# Mutational analysis of a nanobody designed against a Corynebacterium VbhA domain protein

The target was an antitoxin VbhA domain-containing protein from Corynebacterium, of which the sequence used may represent one domain.

Target sequence: MYTLENAPLNPDTLESLKLIVNSIRFPNEEIPPETIHEFVLLALGEMSQEEVMERFNERMETERQKASAIAE

Starting nanobody (VHH, 116 residues): EVKLVESGGGLVQPGGSLRLSCAASGSTFKPIIMGWYRQTPGKQRDLVADINFDGNTNYGDSVKGRFTISRDNTKNTVYLQMNSLKPEDTAVYYCYGITVVRPDYWGQGTQVTVSS

Computed backbone of the complex, before any changes:
């Protein structure tokens, strides 16, 4: 599983991913490691942007539903 | 390679409004974050506003409540609605884009001048 620390990416790409990750706000404040891994795969050309965004949106929706249930 | 094309700048009186547009084209990767920086002569570029792909926004302190950024993901276009403009808002406004592979896509800049 890739992380921002171990990914085989050039400095510009790594900077870009860090900015993107810092812009994301999950309701529980933690970004799943799978999300970071898949952004790395996208940057390497191993997943499509459409596929990565679809999986990200599914995770985000799941976390929003959990957060809404807790707030009740 | 992403291309950013800006429009909508111009001359306006204090208290007036302008709407800037920036369209992204020409890349396998669509920008994840898009936004605007501005620069006055002799100063560094300052963040005006940005928006990520899921709609979260950031604003510079001096423009909060007056400027609104929005995004049309189907057109890869961002808009900056600038209301209650002040002379201090006079600057070159640069569209900015970040993809998963590069953080440094910039438009050519558009001049906004707020003067009586």

The site was largely helical, with hydrophobic target residues such as Ile20, Phe39, Leu42 and Met53 alongside the polar Thr13, Ser16, Ser23 and Gln49. All structures and effects on binding were computed, not measured. Each design was made from, and compared with, the best one so far, termed the parent. Numbering is sequential along each chain and follows no antibody scheme; residues belong to the binder unless assigned to the target.

(1) Val100Leu/Arg102Tyr altered CDR3, where Val100 lay against target Leu17 and Leu42 and the Arg102 backbone hydrogen-bonded to target Ser16. With these mutations, looser binding was predicted. Leu100 reached further, adding target Ile20 and Phe39 among others, but positions 99 and 102 both lost their bonds to target Ser16. The larger side chains may have displaced the loop.

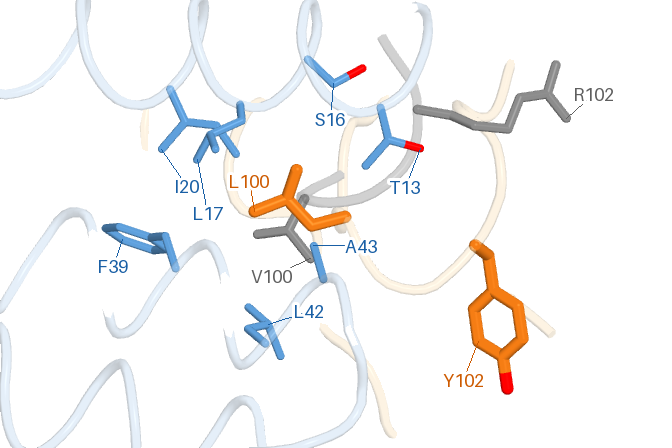
Val100Leu/Arg102Tyr, with old side chains in gray, new ones in orange, and target residues including Ser16, Leu17 and Leu42 in blue. These views use one predicted model apiece and draw its polar contacts as dashes; the text counts only contacts that most of the models share.

(2) Tyr96Met/Val100Tyr replaced a CDR3 tyrosine with no persistent target contact and the valine beside target Leu17 and Leu42. When introduced, the pair greatly impaired predicted binding. No reliable complex emerged, so crowding by the ring at position 100 was only a possible cause.

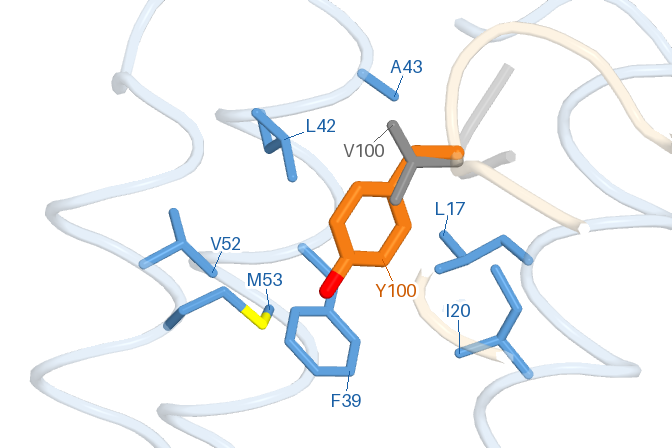
Val100Tyr with target Leu17, Phe39 and Leu42.

(3) Lys30Gly/Ile98Val changed a CDR1 lysine whose backbone bonded to target Gln49 and a CDR3 isoleucine resting on target Ser16, Leu19 and Ile20. Following these mutations, the modelled complex showed impaired binding. Both positions kept their partners, but Val101 lost target Ala43 and Pro103 lost target Asp12, perhaps through a shift in CDR3.

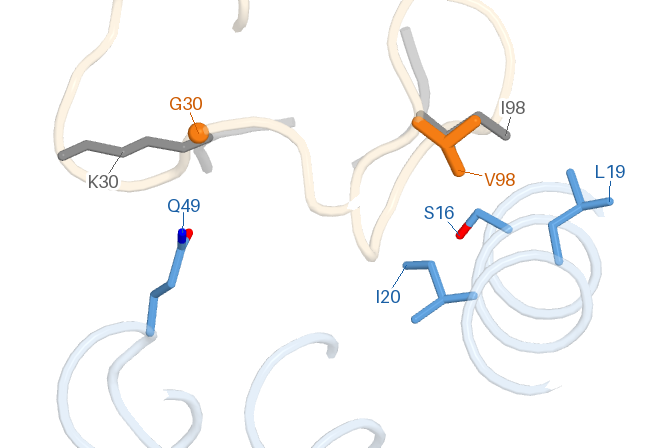
Lys30Gly/Ile98Val with target Ser16, Leu19, Ile20 and Gln49.

(4) Ile33Leu/Asp54Phe involved a CDR1 contact with target Ile20 and Ser23 and a CDR2 aspartate that grazed target Phe56 and Met60. In predicted binding, this variant was severely impaired. It could not be placed with confidence, leaving no contacts to explain the loss.

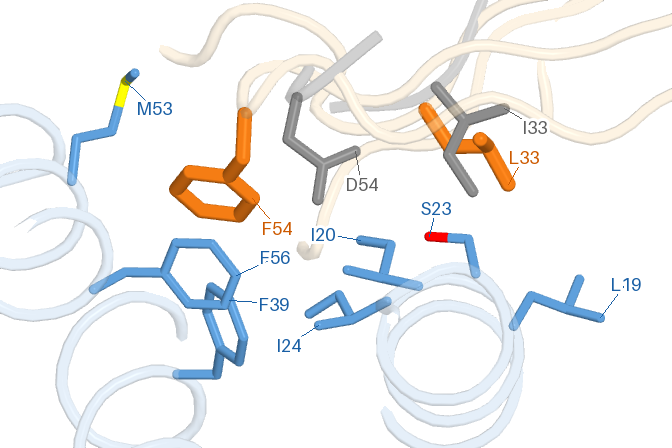
Ile33Leu/Asp54Phe with target Ile20, Ser23 and Phe56.

(5) Ile32Met/Asn56Met replaced a CDR1 isoleucine touching target Ile20 and Met53 and a CDR2 asparagine that scarcely reached target Ser23 and Arg25. Modelling suggested that the binder gained affinity. Met32 added target Phe39, Met56 settled against target Arg25, and Phe53 picked up target Ile24. Long, flexible methionines plausibly reached nonpolar surface that the shorter residues could not. Both mutations were carried forward in the new parent.

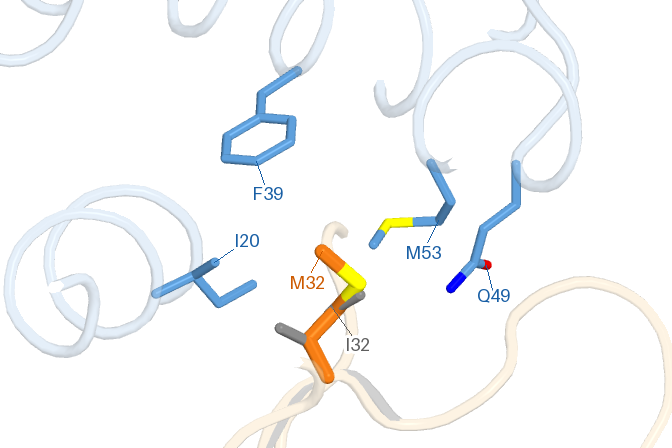
Ile32Met with target Ile20, Phe39 and Met53.

(6) Thr28Ala/Thr99Ile removed a CDR1 threonine that brushed target Gln49 and a CDR3 threonine whose backbone bonded to target Ser16. The pair seemed to diminish computed affinity sharply. No dependable pose was found; disturbance of the loop at position 99 was one possible explanation.

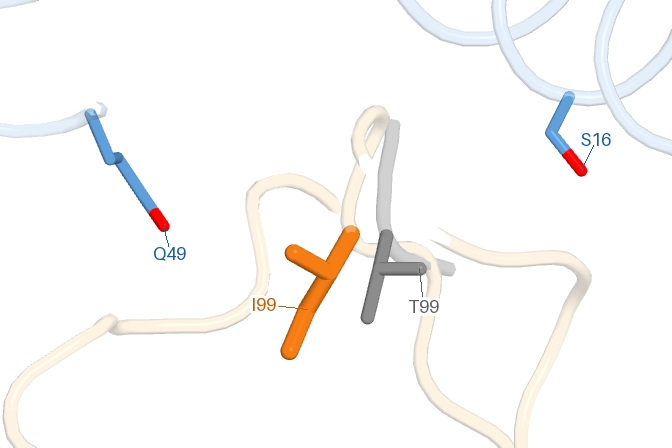
Thr99Ile with target Ser16 and Gln49.

(7) Lys30Arg/Val101Thr changed residues whose backbones bonded to target Gln49 and Thr13, respectively, with Val101 also touching target Ala43. Introducing them gave much looser predicted binding. The binder's placement was uncertain, and the cost of these conservative changes remained unexplained.

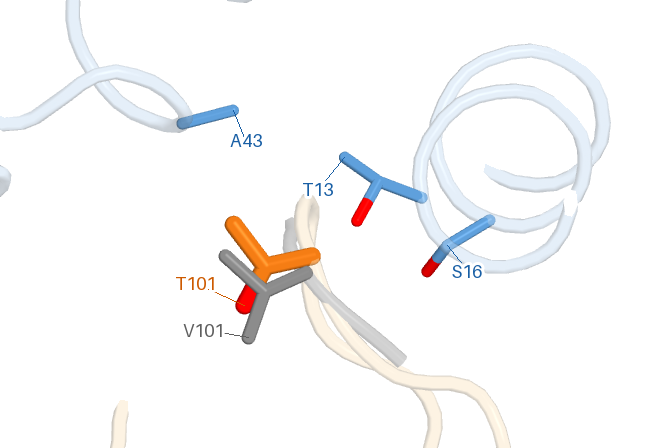
Val101Thr laid onto the parent's pose, with target Thr13, Ser16 and Ala43.

(8) Phe53Leu/Met56Gly reduced two CDR2 side chains, the first lying against target Ile24, Met53 and Phe56 and the second against target Arg25. In this binder, the mutations were predicted to impair binding. Leu53 lost target Ile24, Gly56 made no lasting contact, Met32 lost target Met53, and Asn52 lost a hydrogen bond to target Ser23. A new bond from Asp54 to the backbone of target Arg25 apparently could not compensate.

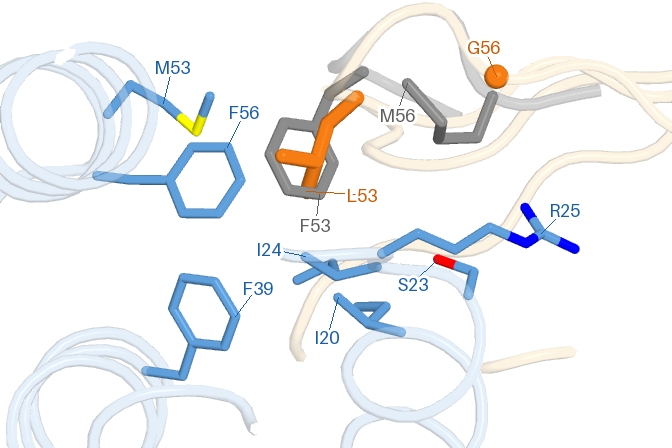
Phe53Leu/Met56Gly with target Ile24, Arg25, Met53 and Phe56.

(9) Met56Ser/Arg102Lys exchanged the methionine on target Arg25 and the arginine whose backbone bonded to target Ser16. Following the exchange, the complex showed greatly impaired binding in the model. Lys102 kept the bond, but Ser56 only skimmed target Ser23 and Arg25, and Asn52 no longer rested against target Ser23. Reduced CDR2 packing probably contributed, although these modest changes did not explain the size of the loss.

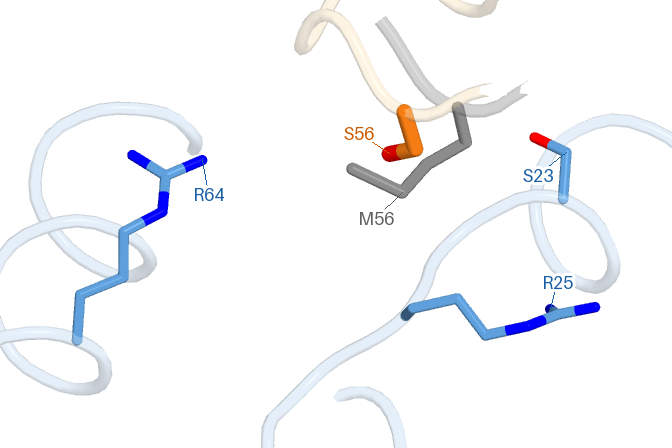
Met56Ser with target Ser23, Arg25 and Arg64.

(10) Val100Ala/Val101Glu altered adjacent CDR3 valines. In the parent, Val100 touched target Leu17, Leu42 and Ala43, while Val101 touched target Ala43 and bonded through its backbone to target Thr13. In terms of predicted binding, the variant was improved. Ala100 retained only target Leu42, and Glu101 only the backbone bond, so the contacts did not explain the gain. Alanine may have let the loop sit more easily, or glutamate may have suited an exposed position. This design became the parent.

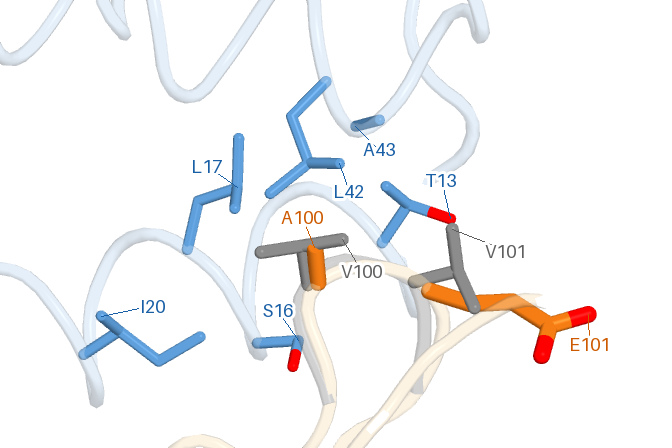
Val100Ala/Val101Glu with target Thr13, Leu17, Leu42 and Ala43.

(11) Glu101Leu/Arg102Lys replaced residues whose backbones bonded to target Thr13 and Ser16. Modelling indicated that the binder lost affinity. Both bonds persisted and Leu101 added target Ala43, so the cause may have lain outside these contacts, in the loss of the carboxylate or the guanidinium group.

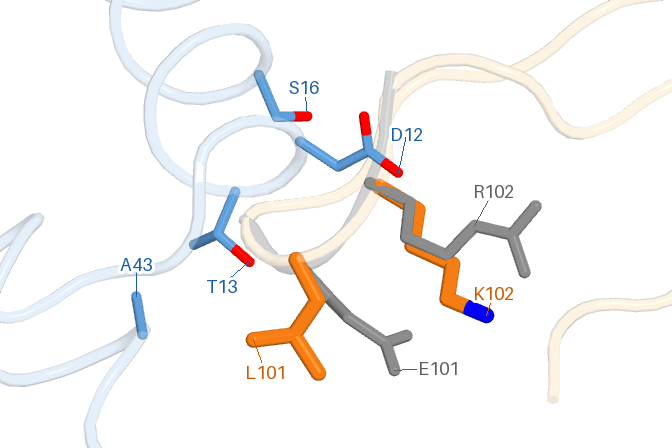
Glu101Leu/Arg102Lys with target Thr13, Ser16 and Ala43.

(12) Thr28Ile/Pro103Lys changed the threonine near target Gln49 and a CDR3 proline seated on target Asp12, Glu15 and Ser16. The pair appeared to diminish predicted affinity. Ile28 remained marginal, while Lys103 touched target Glu15 and Leu19 without forming a salt bridge. Proline's rigid ring may have suited this helix surface better than a complementary charge.

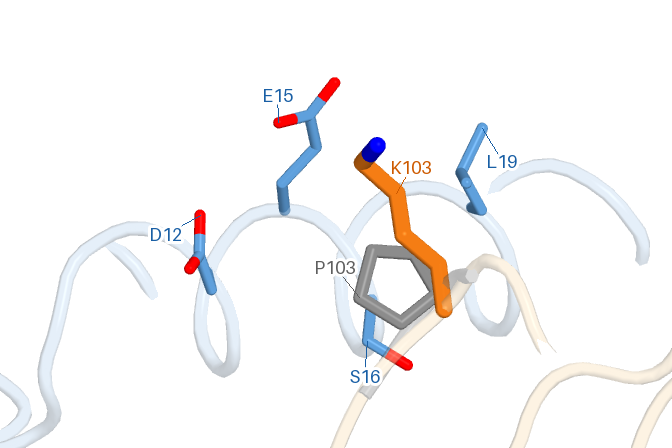
Pro103Lys with target Asp12, Glu15, Ser16 and Leu19.

(13) Thr28His/Arg102Leu altered the same threonine beside target Gln49 and the arginine bonded to target Ser16. With both in place, far looser binding was predicted. No trustworthy pose resulted. Although Arg102 bonded through its backbone, its side chain may have helped to support the loop.

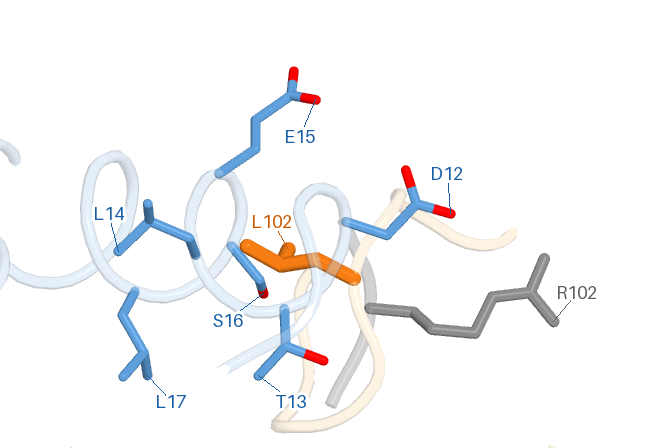
Arg102Leu laid onto the parent's pose, with target Asp12, Thr13 and Ser16.

(14) Phe53Trp/Asp54Met replaced the ring on target Ile24, Met53 and Phe56 and an aspartate that, in this parent, touched target Phe56 and formed a salt bridge with target Arg64. Once introduced, the mutations impaired modelled binding. Trp53 added target Ile20 and Phe39, Met54 met target Phe56 and Asn57, and the Thr57 backbone bonded to target Arg25. Losing the salt bridge and the contact of Met32 with target Phe39 may have outweighed these gains.

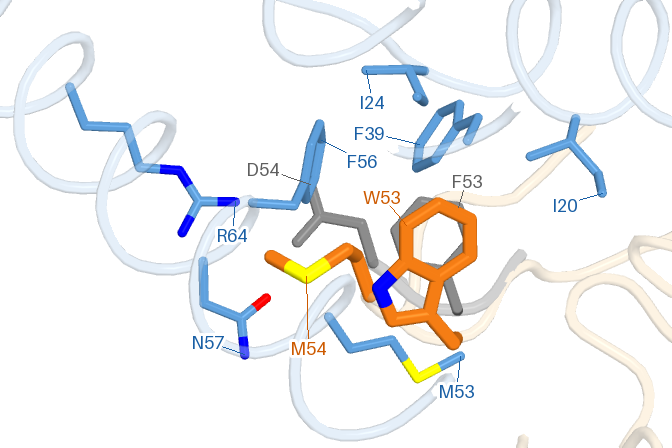
Phe53Trp/Asp54Met with target Ile20, Phe39, Phe56 and Arg64.

(15) Asp54Ile/Ala100Val changed the aspartate paired with target Arg64 and the alanine on target Leu42. After these mutations, the complex showed weaker predicted binding. Val100 regained target Leu17 and Ala43, but Ile54 kept only target Phe56. In CDR1, Lys30, Met32 and Ile33 lost target Gln49, Phe39 and Ser23, respectively, suggesting a cost beyond the missing salt bridge.

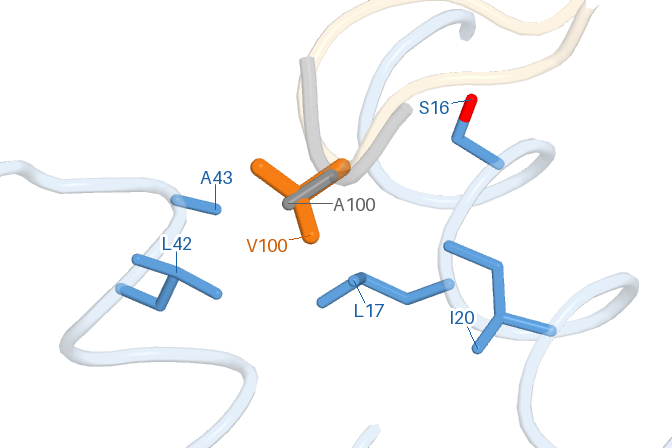
Ala100Val with target Leu17, Leu42 and Ala43.

(16) Ile33Leu/Ile98Trp replaced two isoleucines that converged on target Ile20. Binding of this variant was predicted to be greatly impaired. No convincing complex was obtained, possibly because the shared surface required the shape of isoleucine at one or both positions.

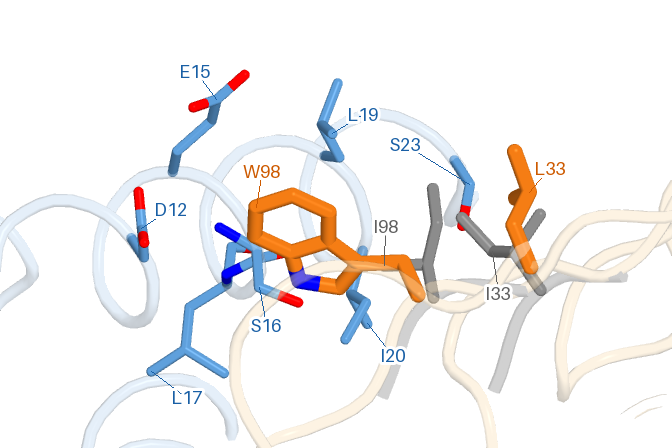
Ile33Leu/Ile98Trp laid onto the parent's pose, with target Leu19, Ile20 and Ser23.

(17) Ala100Val/Arg102Lys altered the alanine on target Leu42 and the arginine bonded to target Ser16. Modelling suggested a loss of affinity. Val100 again added target Leu17 and Ala43, and Lys102 preserved the backbone bond. The contacts offered no explanation, though the result fitted a preference for either Ala100 or Arg102.

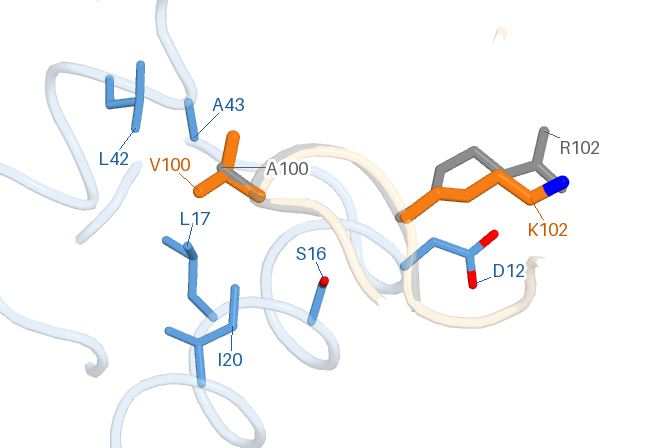
Ala100Val/Arg102Lys with target Ser16, Leu17, Leu42 and Ala43.

(18) Asn52Trp/Ile98Phe replaced a CDR2 asparagine hydrogen-bonded to the backbone and side chain of target Ser23, and the isoleucine on target Ser16, Leu19 and Ile20. The pair seemed to diminish computed affinity severely. The pose was unresolved, but bulky rings could plausibly have disrupted both the polar bonds and the close packing.

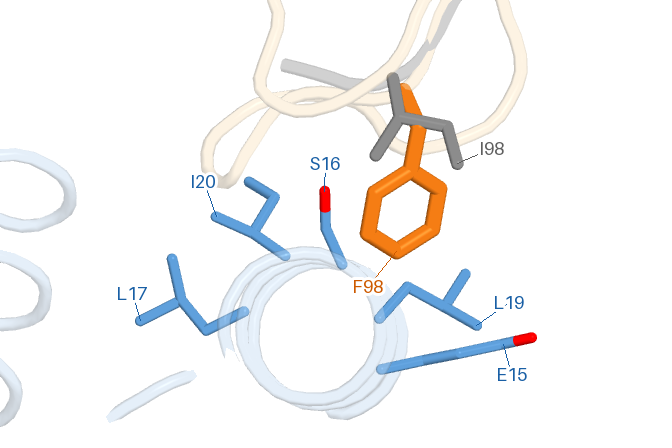
Ile98Phe laid onto the parent's pose, with target Ser16, Leu19 and Ile20.

The best overall was design 10, carrying Ile32Met/Asn56Met/Val100Ala/Val101Glu. Its predicted binding was far better than that of the starting nanobody, and its interface was modelled with moderate confidence.

Final sequence: EVKLVESGGGLVQPGGSLRLSCAASGSTFKPMIMGWYRQTPGKQRDLVADINFDGMTNYGDSVKGRFTISRDNTKNTVYLQMNSLKPEDTAVYYCYGITAERPDYWGQGTQVTVSS

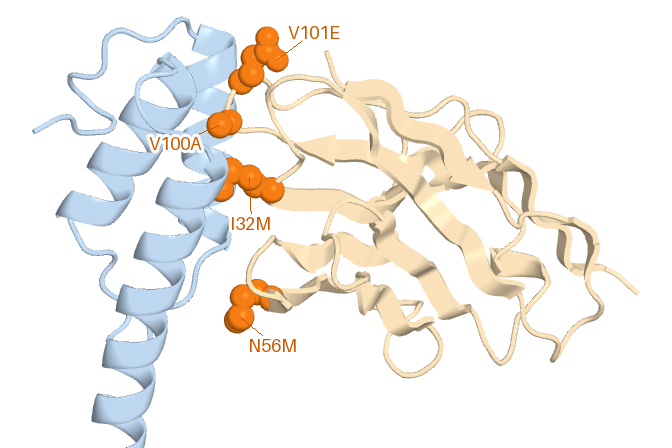
The final complex, with the target in pale blue, the binder in pale orange and side chains differing from the start as orange spheres.

Because mutations were made in pairs, preferences at single positions remained inferences. On the hydrophobic surface, the predictions favored a flexible Met32 against target Ile20, Phe39 and Met53, isoleucines at 33 and 98 around target Ile20, and Phe53, over leucine or tryptophan, against target Ile24, Met53 and Phe56. Elsewhere in CDR2, they favored a small polar Asn52 at target Ser23, an acidic Asp54 facing target Arg64, and a long nonpolar Met56 along target Arg25.

The favored interface also kept backbone hydrogen bonds from Lys30 to target Gln49, Glu101 to target Thr13, and Thr99 and Arg102 to target Ser16. CDR3 fared best with a small residue at 100, glutamate at 101, arginine at 102 and proline at 103. The predictions disfavored designs that put aromatic bulk at 52, 98 or 100, shortened Met56, made position 54 hydrophobic or replaced Arg102, even with lysine. Added hydrophobic contact alone did not ensure better predicted binding, particularly where existing polar bonds were lost.